How can a small helical protein grip a patch of strands and loops where isoleucine, proline and phenylalanine side chains lie among polar groups? It must cover the greasy parts without stranding polar atoms away from water. The target here is a DUF2591 domain-containing protein from Xenorhabdus, and the design is a 65-residue minibinder.

Target sequence: MKLKTSELTGQALDWAVAKSIGLPAIVTPFGNLIIKGMEDYTPSTDWAQCGQLIDTYLIELNNHVTSENEVEHWATCMDEYIYGSTALEAACRIVVHVKLGDEIEIPDELVEGV

Starting binder: QLSFKETVEKLKKGEMTMSPEKFNKTKDFIEKYSGILGVSEEEIKNIGDDVDKLIKVLDKIAKNL

Predicted starting complex, target first:
């Protein structure tokens, strides 16, 4: 299933990051994402895992409080930027964006959990 | 969202059931990735149609990750 990188969330985003950086990720019939030699890979919600991406790709994390008192998050890398609902989501999206582009093929199992 | 280890624990406790379609997909998955998962063809054949044996193989996989 083709999804826009700017709309990736959750396990689909985590998988896309793994693919972007060349980690051999396996999707189970139950929709789990596993990587050989690692437990769960969840950079979109794990600061320690995402911190490695931020350092490797020299990602800039930005935020701004809107006139409605909401926080906007975006990340920049290589003169590109992308928004996210959290700093980690933005950072993961920008990695996928610069490595694989604006659209990515996501395994159907990651879109529909059972 | 459940991790693979959490999914296997629910299957072992009977808190999650496996349809015939899911059973077959899971056997195909194990066969497809058997070398990476550390599962022999003999172990796969020993599963037959037995859901409990399939869950034991999944448990072995989860513990080796």
């Amino acid at each position: 299933m083709k999804l826009k990188t700017s709309e990736l969330t959750g396990q689909a985003l985590d998988w896309a990051v793994a693919k972007s950086i060349g980690l051999p990720a396996i999707v189970t019939p139950f929709g789990n994402l596993i990587i050989k030699g690692m437990e769960d890979y969840t950079p979109s919600t794990d600061w320690a895992q995402c911190g490695q991406l931020i350092d490797t790709y020299l990602i800039e994390l930005n935020n701004h409080v809107t006139s409605e008192n909401e926080v906007e998050h975006w990340a920049t890398c290589m003169d590109e930027y992308i928004y996210g609902s959290t700093a980690l989501e933005a950072a993961c999206r920008i990695v996928v964006h610069v490595k694989l582009g604006d659209e990515i093929e996501i395994p159907d199992e990651l879109v529909e959990g059972v | 969202q459940l991790s693979f280890k959490e999914t296997v624990e629910k299957l072992k406790k009977g808190e999650m059931t496996m349809s015939p379609e899911k059973f077959n997909k899971t056997k195909d998955f194990i066969e497809k990735y058997s070398g990476i998962l550390g599962v022999s063809e003999e172990e796969i054949k020993n599963i037959g149609d037995d859901v409990d044996k399939l869950i034991k193989v999944l448990d072995k996989i989860a513990k080796n990750l």

All structures and binding outcomes here are computed, not measured. Each variant is built on, and compared with, the baseline, the best design so far.

## Variant 1: positions 25 and 29

Problem: What does K25R+F29H do in the binder's second helix?

Solution: The variant is less likely to bind, by the model. Binder Phe29 lay against target Ile26, Val27, Thr28 and Pro29, while Lys25 only grazed Pro29. Polar histidine may suit that surface poorly, but the variant cannot be placed reliably, and either substitution could be responsible.

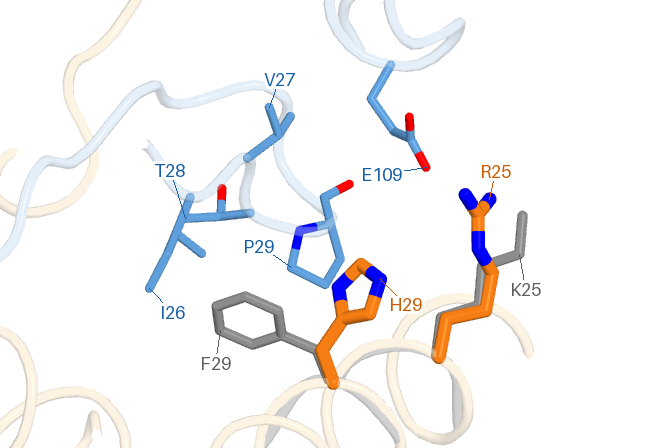
K25R+F29H overlaid on the baseline pose, with old side chains gray, new ones orange, and target residues, including Ile26 through Pro29, blue. In every panel, a dashed line is a polar contact in that particular model; the text goes by what most predictions agree on, which may be fewer bonds.

## Variant 2: positions 7 and 65

Problem: How does T7I+L65Y fare, changing the first helix and the chain's end?

Solution: It is predicted to boost binding greatly and becomes the baseline. Binder Ile7 keeps threonine's contact with target Phe30 but gives up its hydrogen bond to Asn32. Where Leu65 met only target Ile34, Tyr65 also reaches Ile35 and Lys36 and makes a backbone hydrogen bond with Gly37. Binder Phe4 gains a backbone hydrogen bond to target Asp40. Broader nonpolar coverage plausibly helps, though neither substitution is isolated.

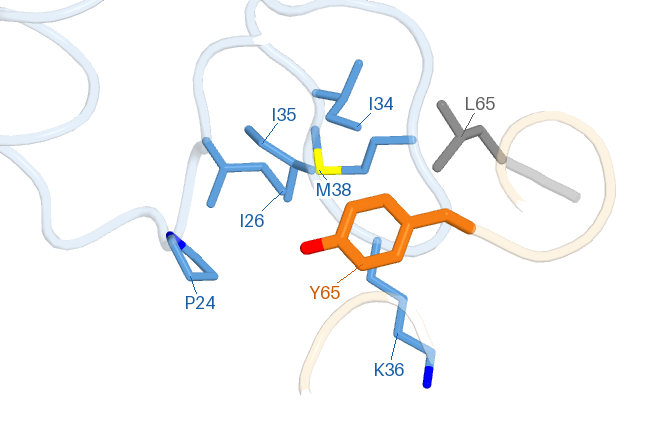
L65Y near target Ile34, Ile35 and Lys36.

## Variant 3: positions 7 and 11

Problem: What follows from I7T+L11I in the first helix?

Solution: By the model, binding becomes much less likely. Binder Thr7 recovers its hydrogen bond to target Asn32, and Ile11 meets Phe30 more fully than leucine did. However, binder Thr26, Phe29 and Leu37 each lose a contact, which may outweigh these gains.

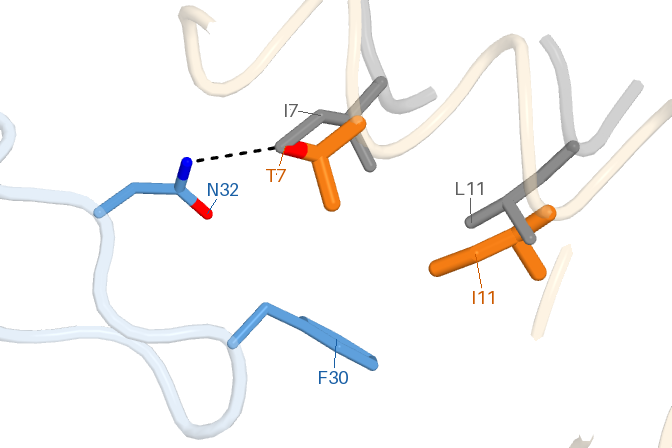
I7T+L11I beside target Phe30 and Asn32.

## Variant 4: positions 29 and 65

Problem: Can F29T+Y65K stand in for two aromatic residues?

Solution: The pair is predicted to diminish binding sharply. Binder Thr29 retains only target Pro29 from phenylalanine's patch, and Lys65 holds none of tyrosine's contacts steadily. Lost packing at either site could explain it.

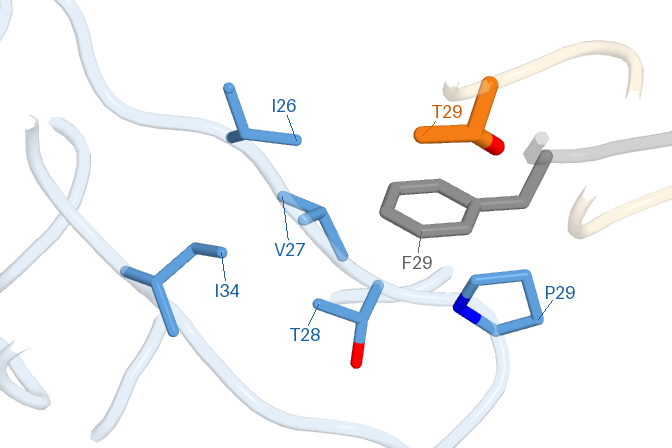
F29T with target Ile26 through Pro29.

## Variant 5: position 29

Problem: Does the single hydroxyl added by F29Y matter?

Solution: The variant is far less likely to bind, by the model. Binder Tyr29 keeps target Thr28 and Pro29 but leaves Ile26 and Val27, and the backbone hydrogen bonds to target Asp40 and Gly37 disappear. The hydroxyl may be awkward to accommodate here.

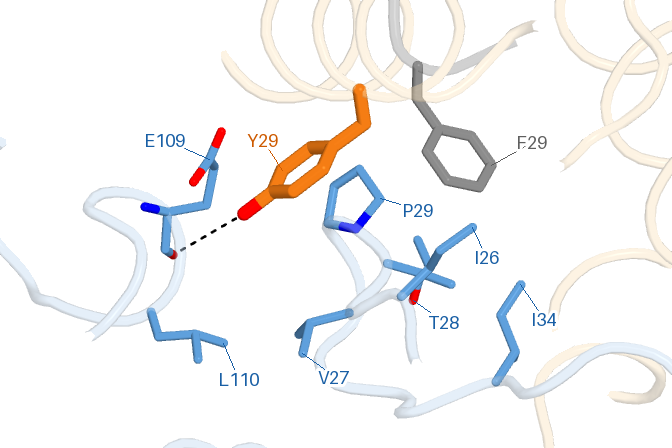
F29Y with target Ile26 through Pro29.

## Variant 6: positions 29 and 58

Problem: What about F29Y+L58N, which also alters the fourth helix?

Solution: Again, predicted binding is greatly diminished. Binder Tyr29 keeps target Ile26 this time but still misses Val27, and Asn58 loses leucine's faint contact with target Phe30. Since F29Y is costly alone, the asparagine's share is unclear.

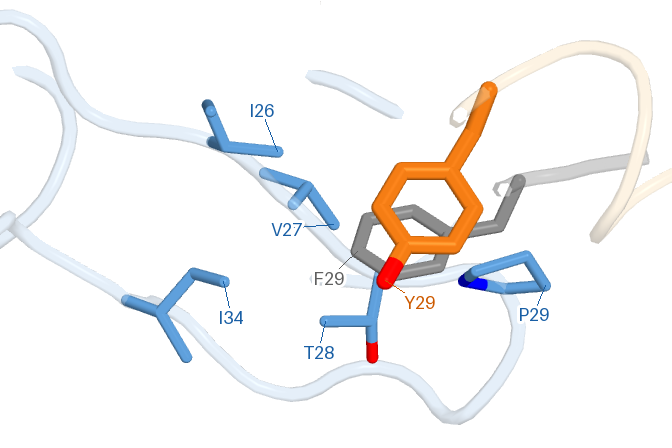
F29Y near target Ile26, Thr28 and Pro29.

## Variant 7: position 11

Problem: How does L11K, a charge in the first helix, fare?

Solution: The model makes binding much less likely. Binder Leu11 only brushed target Phe30, whereas Lys11 rests against it, as does binder Phe4 now. These added contacts do not explain the decline; perhaps the charge sits poorly in nonpolar surroundings.

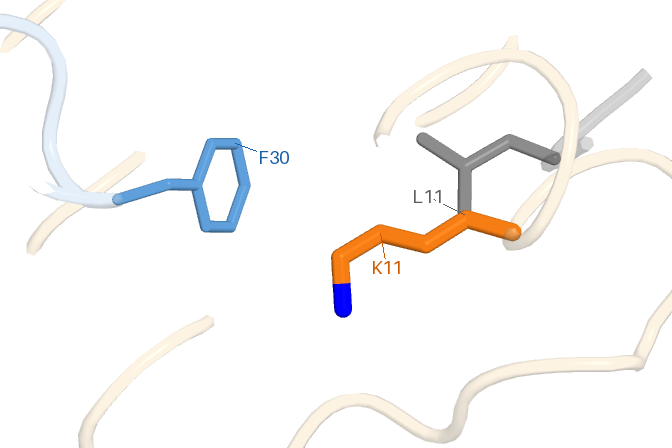
L11K beside target Phe30.

## Variant 8: position 36

Problem: What does I36E, a charge in the second helix, do?

Solution: It is predicted to boost binding and is carried forward. Binder Ile36 had no lasting target contact in the baseline; Glu36 lies against target Ile26, while binder Leu37 loses its hold there. Glutamate's methylenes could pack while its charge stays in water, but this exchange hardly explains the gain.

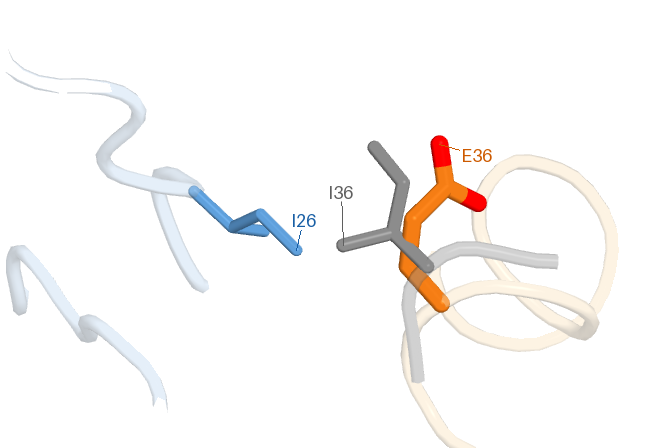
I36E beside target Ile26.

## Variant 9: positions 4 and 11

Problem: What happens with F4L+L11K in the first helix?

Solution: This variant is far less likely to bind, by the model. Binder Leu4 keeps target Thr28, Phe30 and Asn32 but loses phenylalanine's contact with Ile34 and the backbone hydrogen bond to Asp40. Binder Lys11 again meets target Phe30 and was costly alone, so the leucine's part remains open.

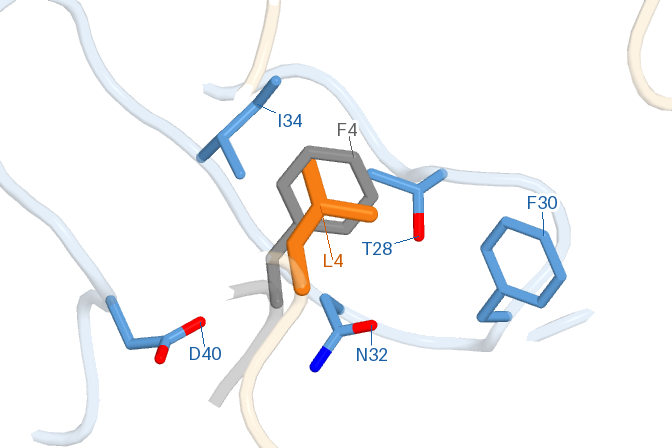
F4L among target Thr28, Phe30, Asn32, Ile34 and Asp40.

## Variant 10: positions 26 and 29

Problem: How does T26M+F29V, redistributing bulk along the second helix, turn out?

Solution: It is predicted to diminish binding heavily. Binder Met26 adds target Phe30 to threonine's Pro29 contact, but Val29 only skims the surface phenylalanine covered. The binder shifts, and its Phe4 loses target Thr28, Asn32 and Asp40. Valine is probably too short, though methionine may contribute.

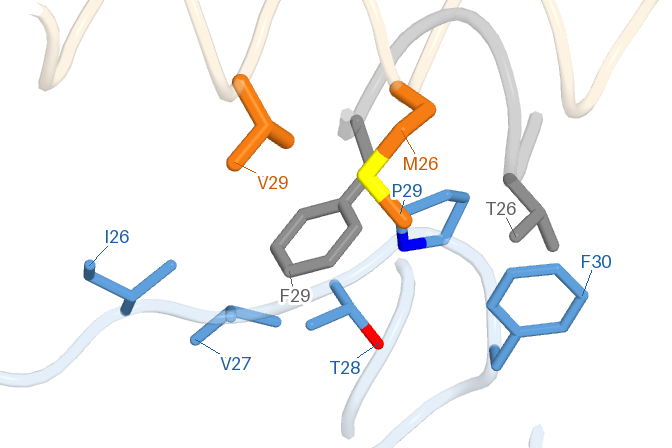
T26M+F29V with target Ile26 through Phe30.

## Variant 11: positions 11 and 22

Problem: What is the effect of L11V+K22L, spanning the first two helices?

Solution: Predicted binding is about unchanged, and the baseline stays. Binder Leu22 keeps lysine's contact with target Phe30 but cannot donate its hydrogen bond to the Pro29 backbone. Binder Val11 withdraws from Phe30 as Leu58 moves in. The hydrogen bond seems dispensable, unless the changes offset each other.

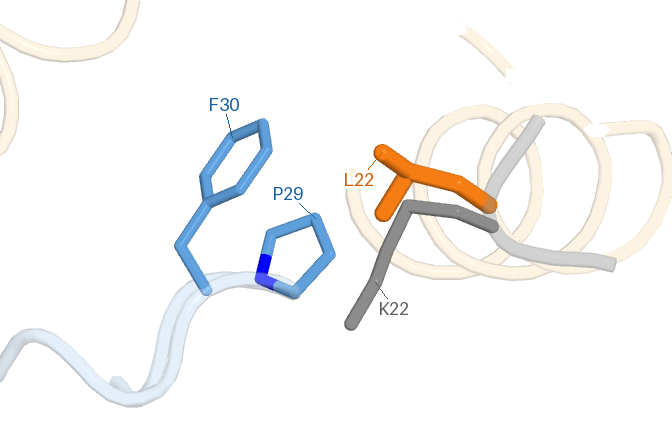
K22L beside target Pro29 and Phe30.

## Variant 12: position 29

Problem: Is there room for F29W?

Solution: The variant is about equally likely to bind, by the model, and is not adopted. Like phenylalanine, binder Trp29 covers target Ile26, Thr28 and Pro29; it also reaches Ile34 and hydrogen-bonds to the Val27 backbone. A large ring apparently fits when its polar group finds a partner.

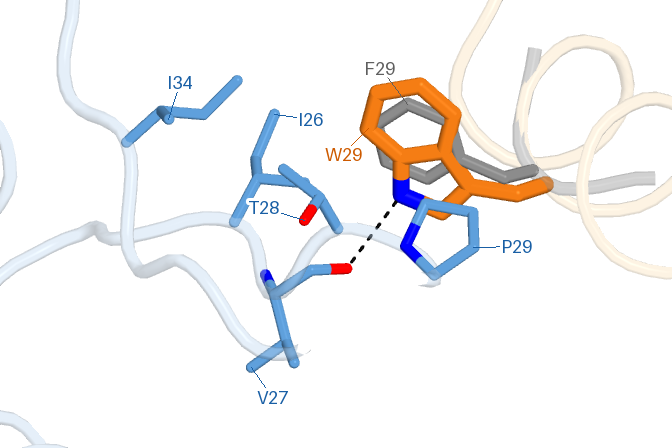
F29W with target Ile26 through Pro29 and Ile34.

## Variant 13: positions 2 and 65

Problem: What does L2N+Y65M do at the binder's two ends?

Solution: A large drop in binding is predicted. Binder Asn2 preserves the backbone hydrogen bond to target Asn32. Binder Met65 keeps target Ile34 and gains Glu39 but loses tyrosine's Ile35 and Lys36. The missing ring is the likelier cause, though it is not tested alone.

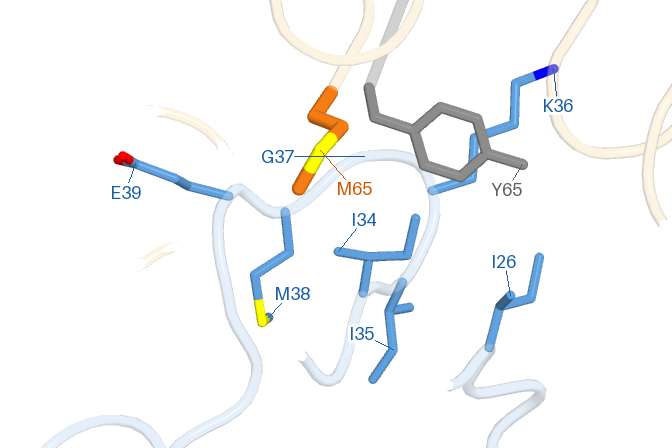
Y65M with target Ile34 through Glu39.

## Variant 14: position 4

Problem: How does the binder respond to F4A?

Solution: By the model, it is much less likely to bind. Binder Ala4 retains the backbone hydrogen bond to target Asp40 and touches Met38, but abandons Thr28, Phe30, Asn32 and Ile34. Binder Tyr65 also loses target Ile34, suggesting that the Phe4 ring supports neighboring contacts.

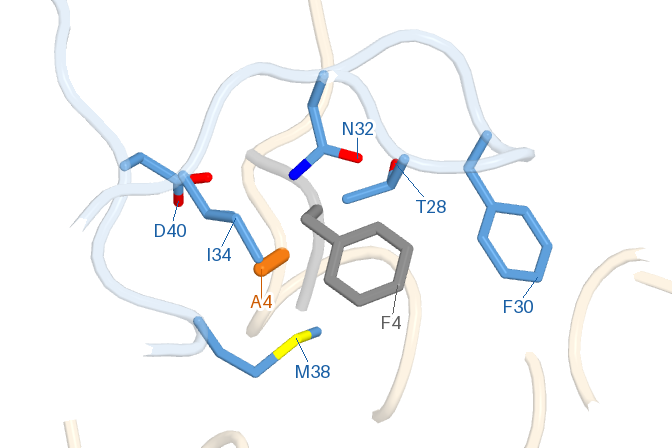
F4A among target Thr28, Phe30, Asn32, Ile34, Met38 and Asp40.

## Variant 15: position 29

Problem: What if F29G removes the side chain altogether?

Solution: Predicted binding is severely diminished, and no dependable pose emerges. Glycine offers nothing to replace the binder's ring against target Ile26 through Pro29, and it may also loosen the helix.

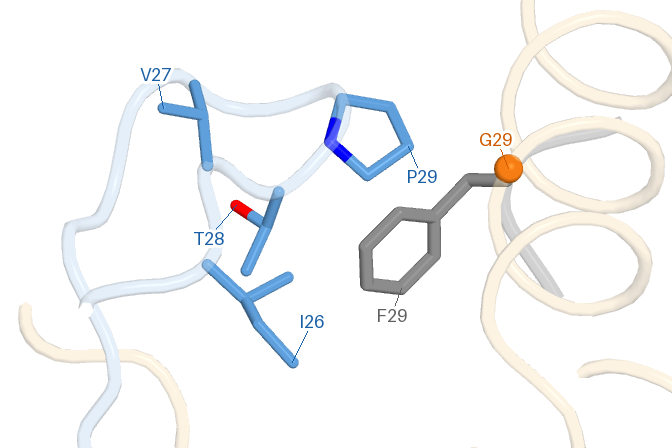
F29G overlaid on the baseline pose, with target Ile26 through Pro29.

## Variant 16: positions 36 and 37

Problem: How does E36T+L37F in the second helix compare?

Solution: It is more likely to bind, by the model, and becomes the baseline. Binder Thr36 has less contact with target Ile26 than glutamate did, but Phe37 covers both Ile26 and Ile34, where leucine only grazed Ile26. A ring spanning these isoleucines plausibly helps, although the substitutions are not separated.

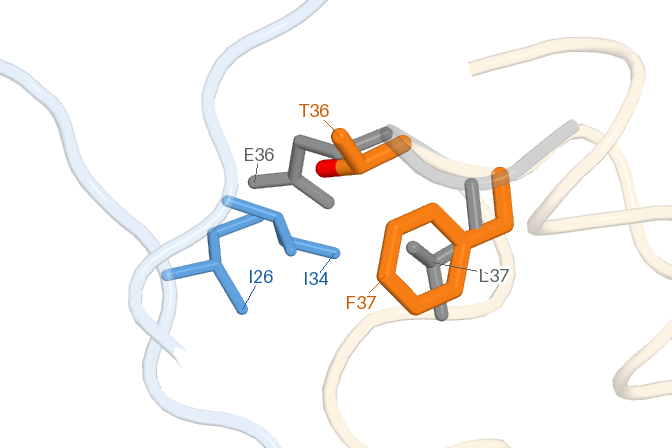
E36T+L37F beside target Ile26 and Ile34.

## Variant 17: position 4

Problem: What does F4L do on its own?

Solution: It is predicted to diminish binding markedly. Binder Leu4 keeps target Thr28 and Ile34 but loses Asn32 and the backbone hydrogen bond to Asp40. Hydrophobicity alone seems insufficient; the ring's size and flat shape probably matter.

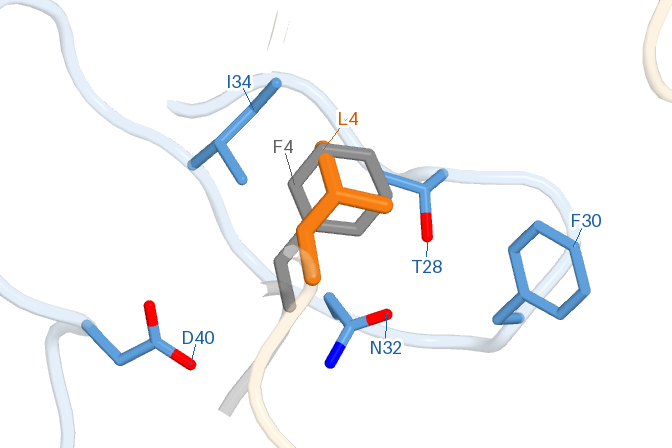
F4L near target Thr28, Asn32, Ile34 and Asp40.

## What this target wants

The best design is variant 16, carrying T7I+I36T+L37F+L65Y relative to the start. By the model, it is far more likely to bind than the starting design, and its interface is predicted with confidence.

Final binder: QLSFKEIVEKLKKGEMTMSPEKFNKTKDFIEKYSGTFGVSEEEIKNIGDDVDKLIKVLDKIAKNY

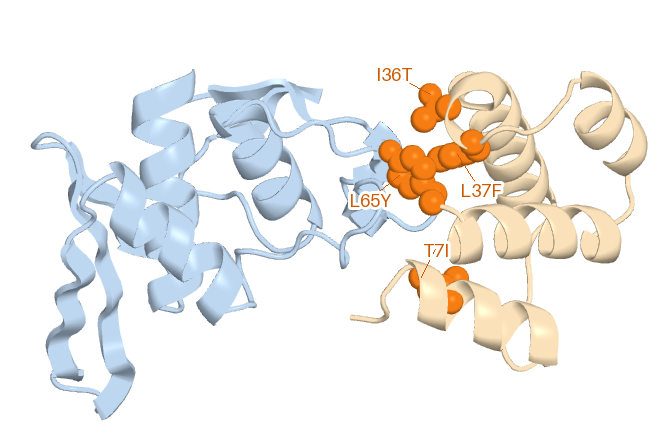
The final complex, with the target pale blue, the binder pale orange, and side chains that differ from the start as orange spheres.

The predictions favor aromatic rings spread over the target's strands and loops. The clearest cases are binder Phe4, against target Thr28, Asn32 and Ile34, and binder Phe29, against target Ile26, Thr28 and Pro29, where tryptophan does about as well.

They also favor binder Ile7 on target Phe30, Phe37 across target Ile26 and Ile34, and Tyr65 along target Ile34 through Gly37, though each arrived with a second substitution. Binder position 36 accepts a polar side chain. Backbone hydrogen bonds from binder Leu2, Phe4 and Tyr65 complete the fit.

The predictions argue against shrinking the binder's side chains at 4 or 29, tyrosine at 29, lysine at 11 and, less certainly, removing the ring at 65. An extra contact or hydrogen bond does not by itself improve predicted binding.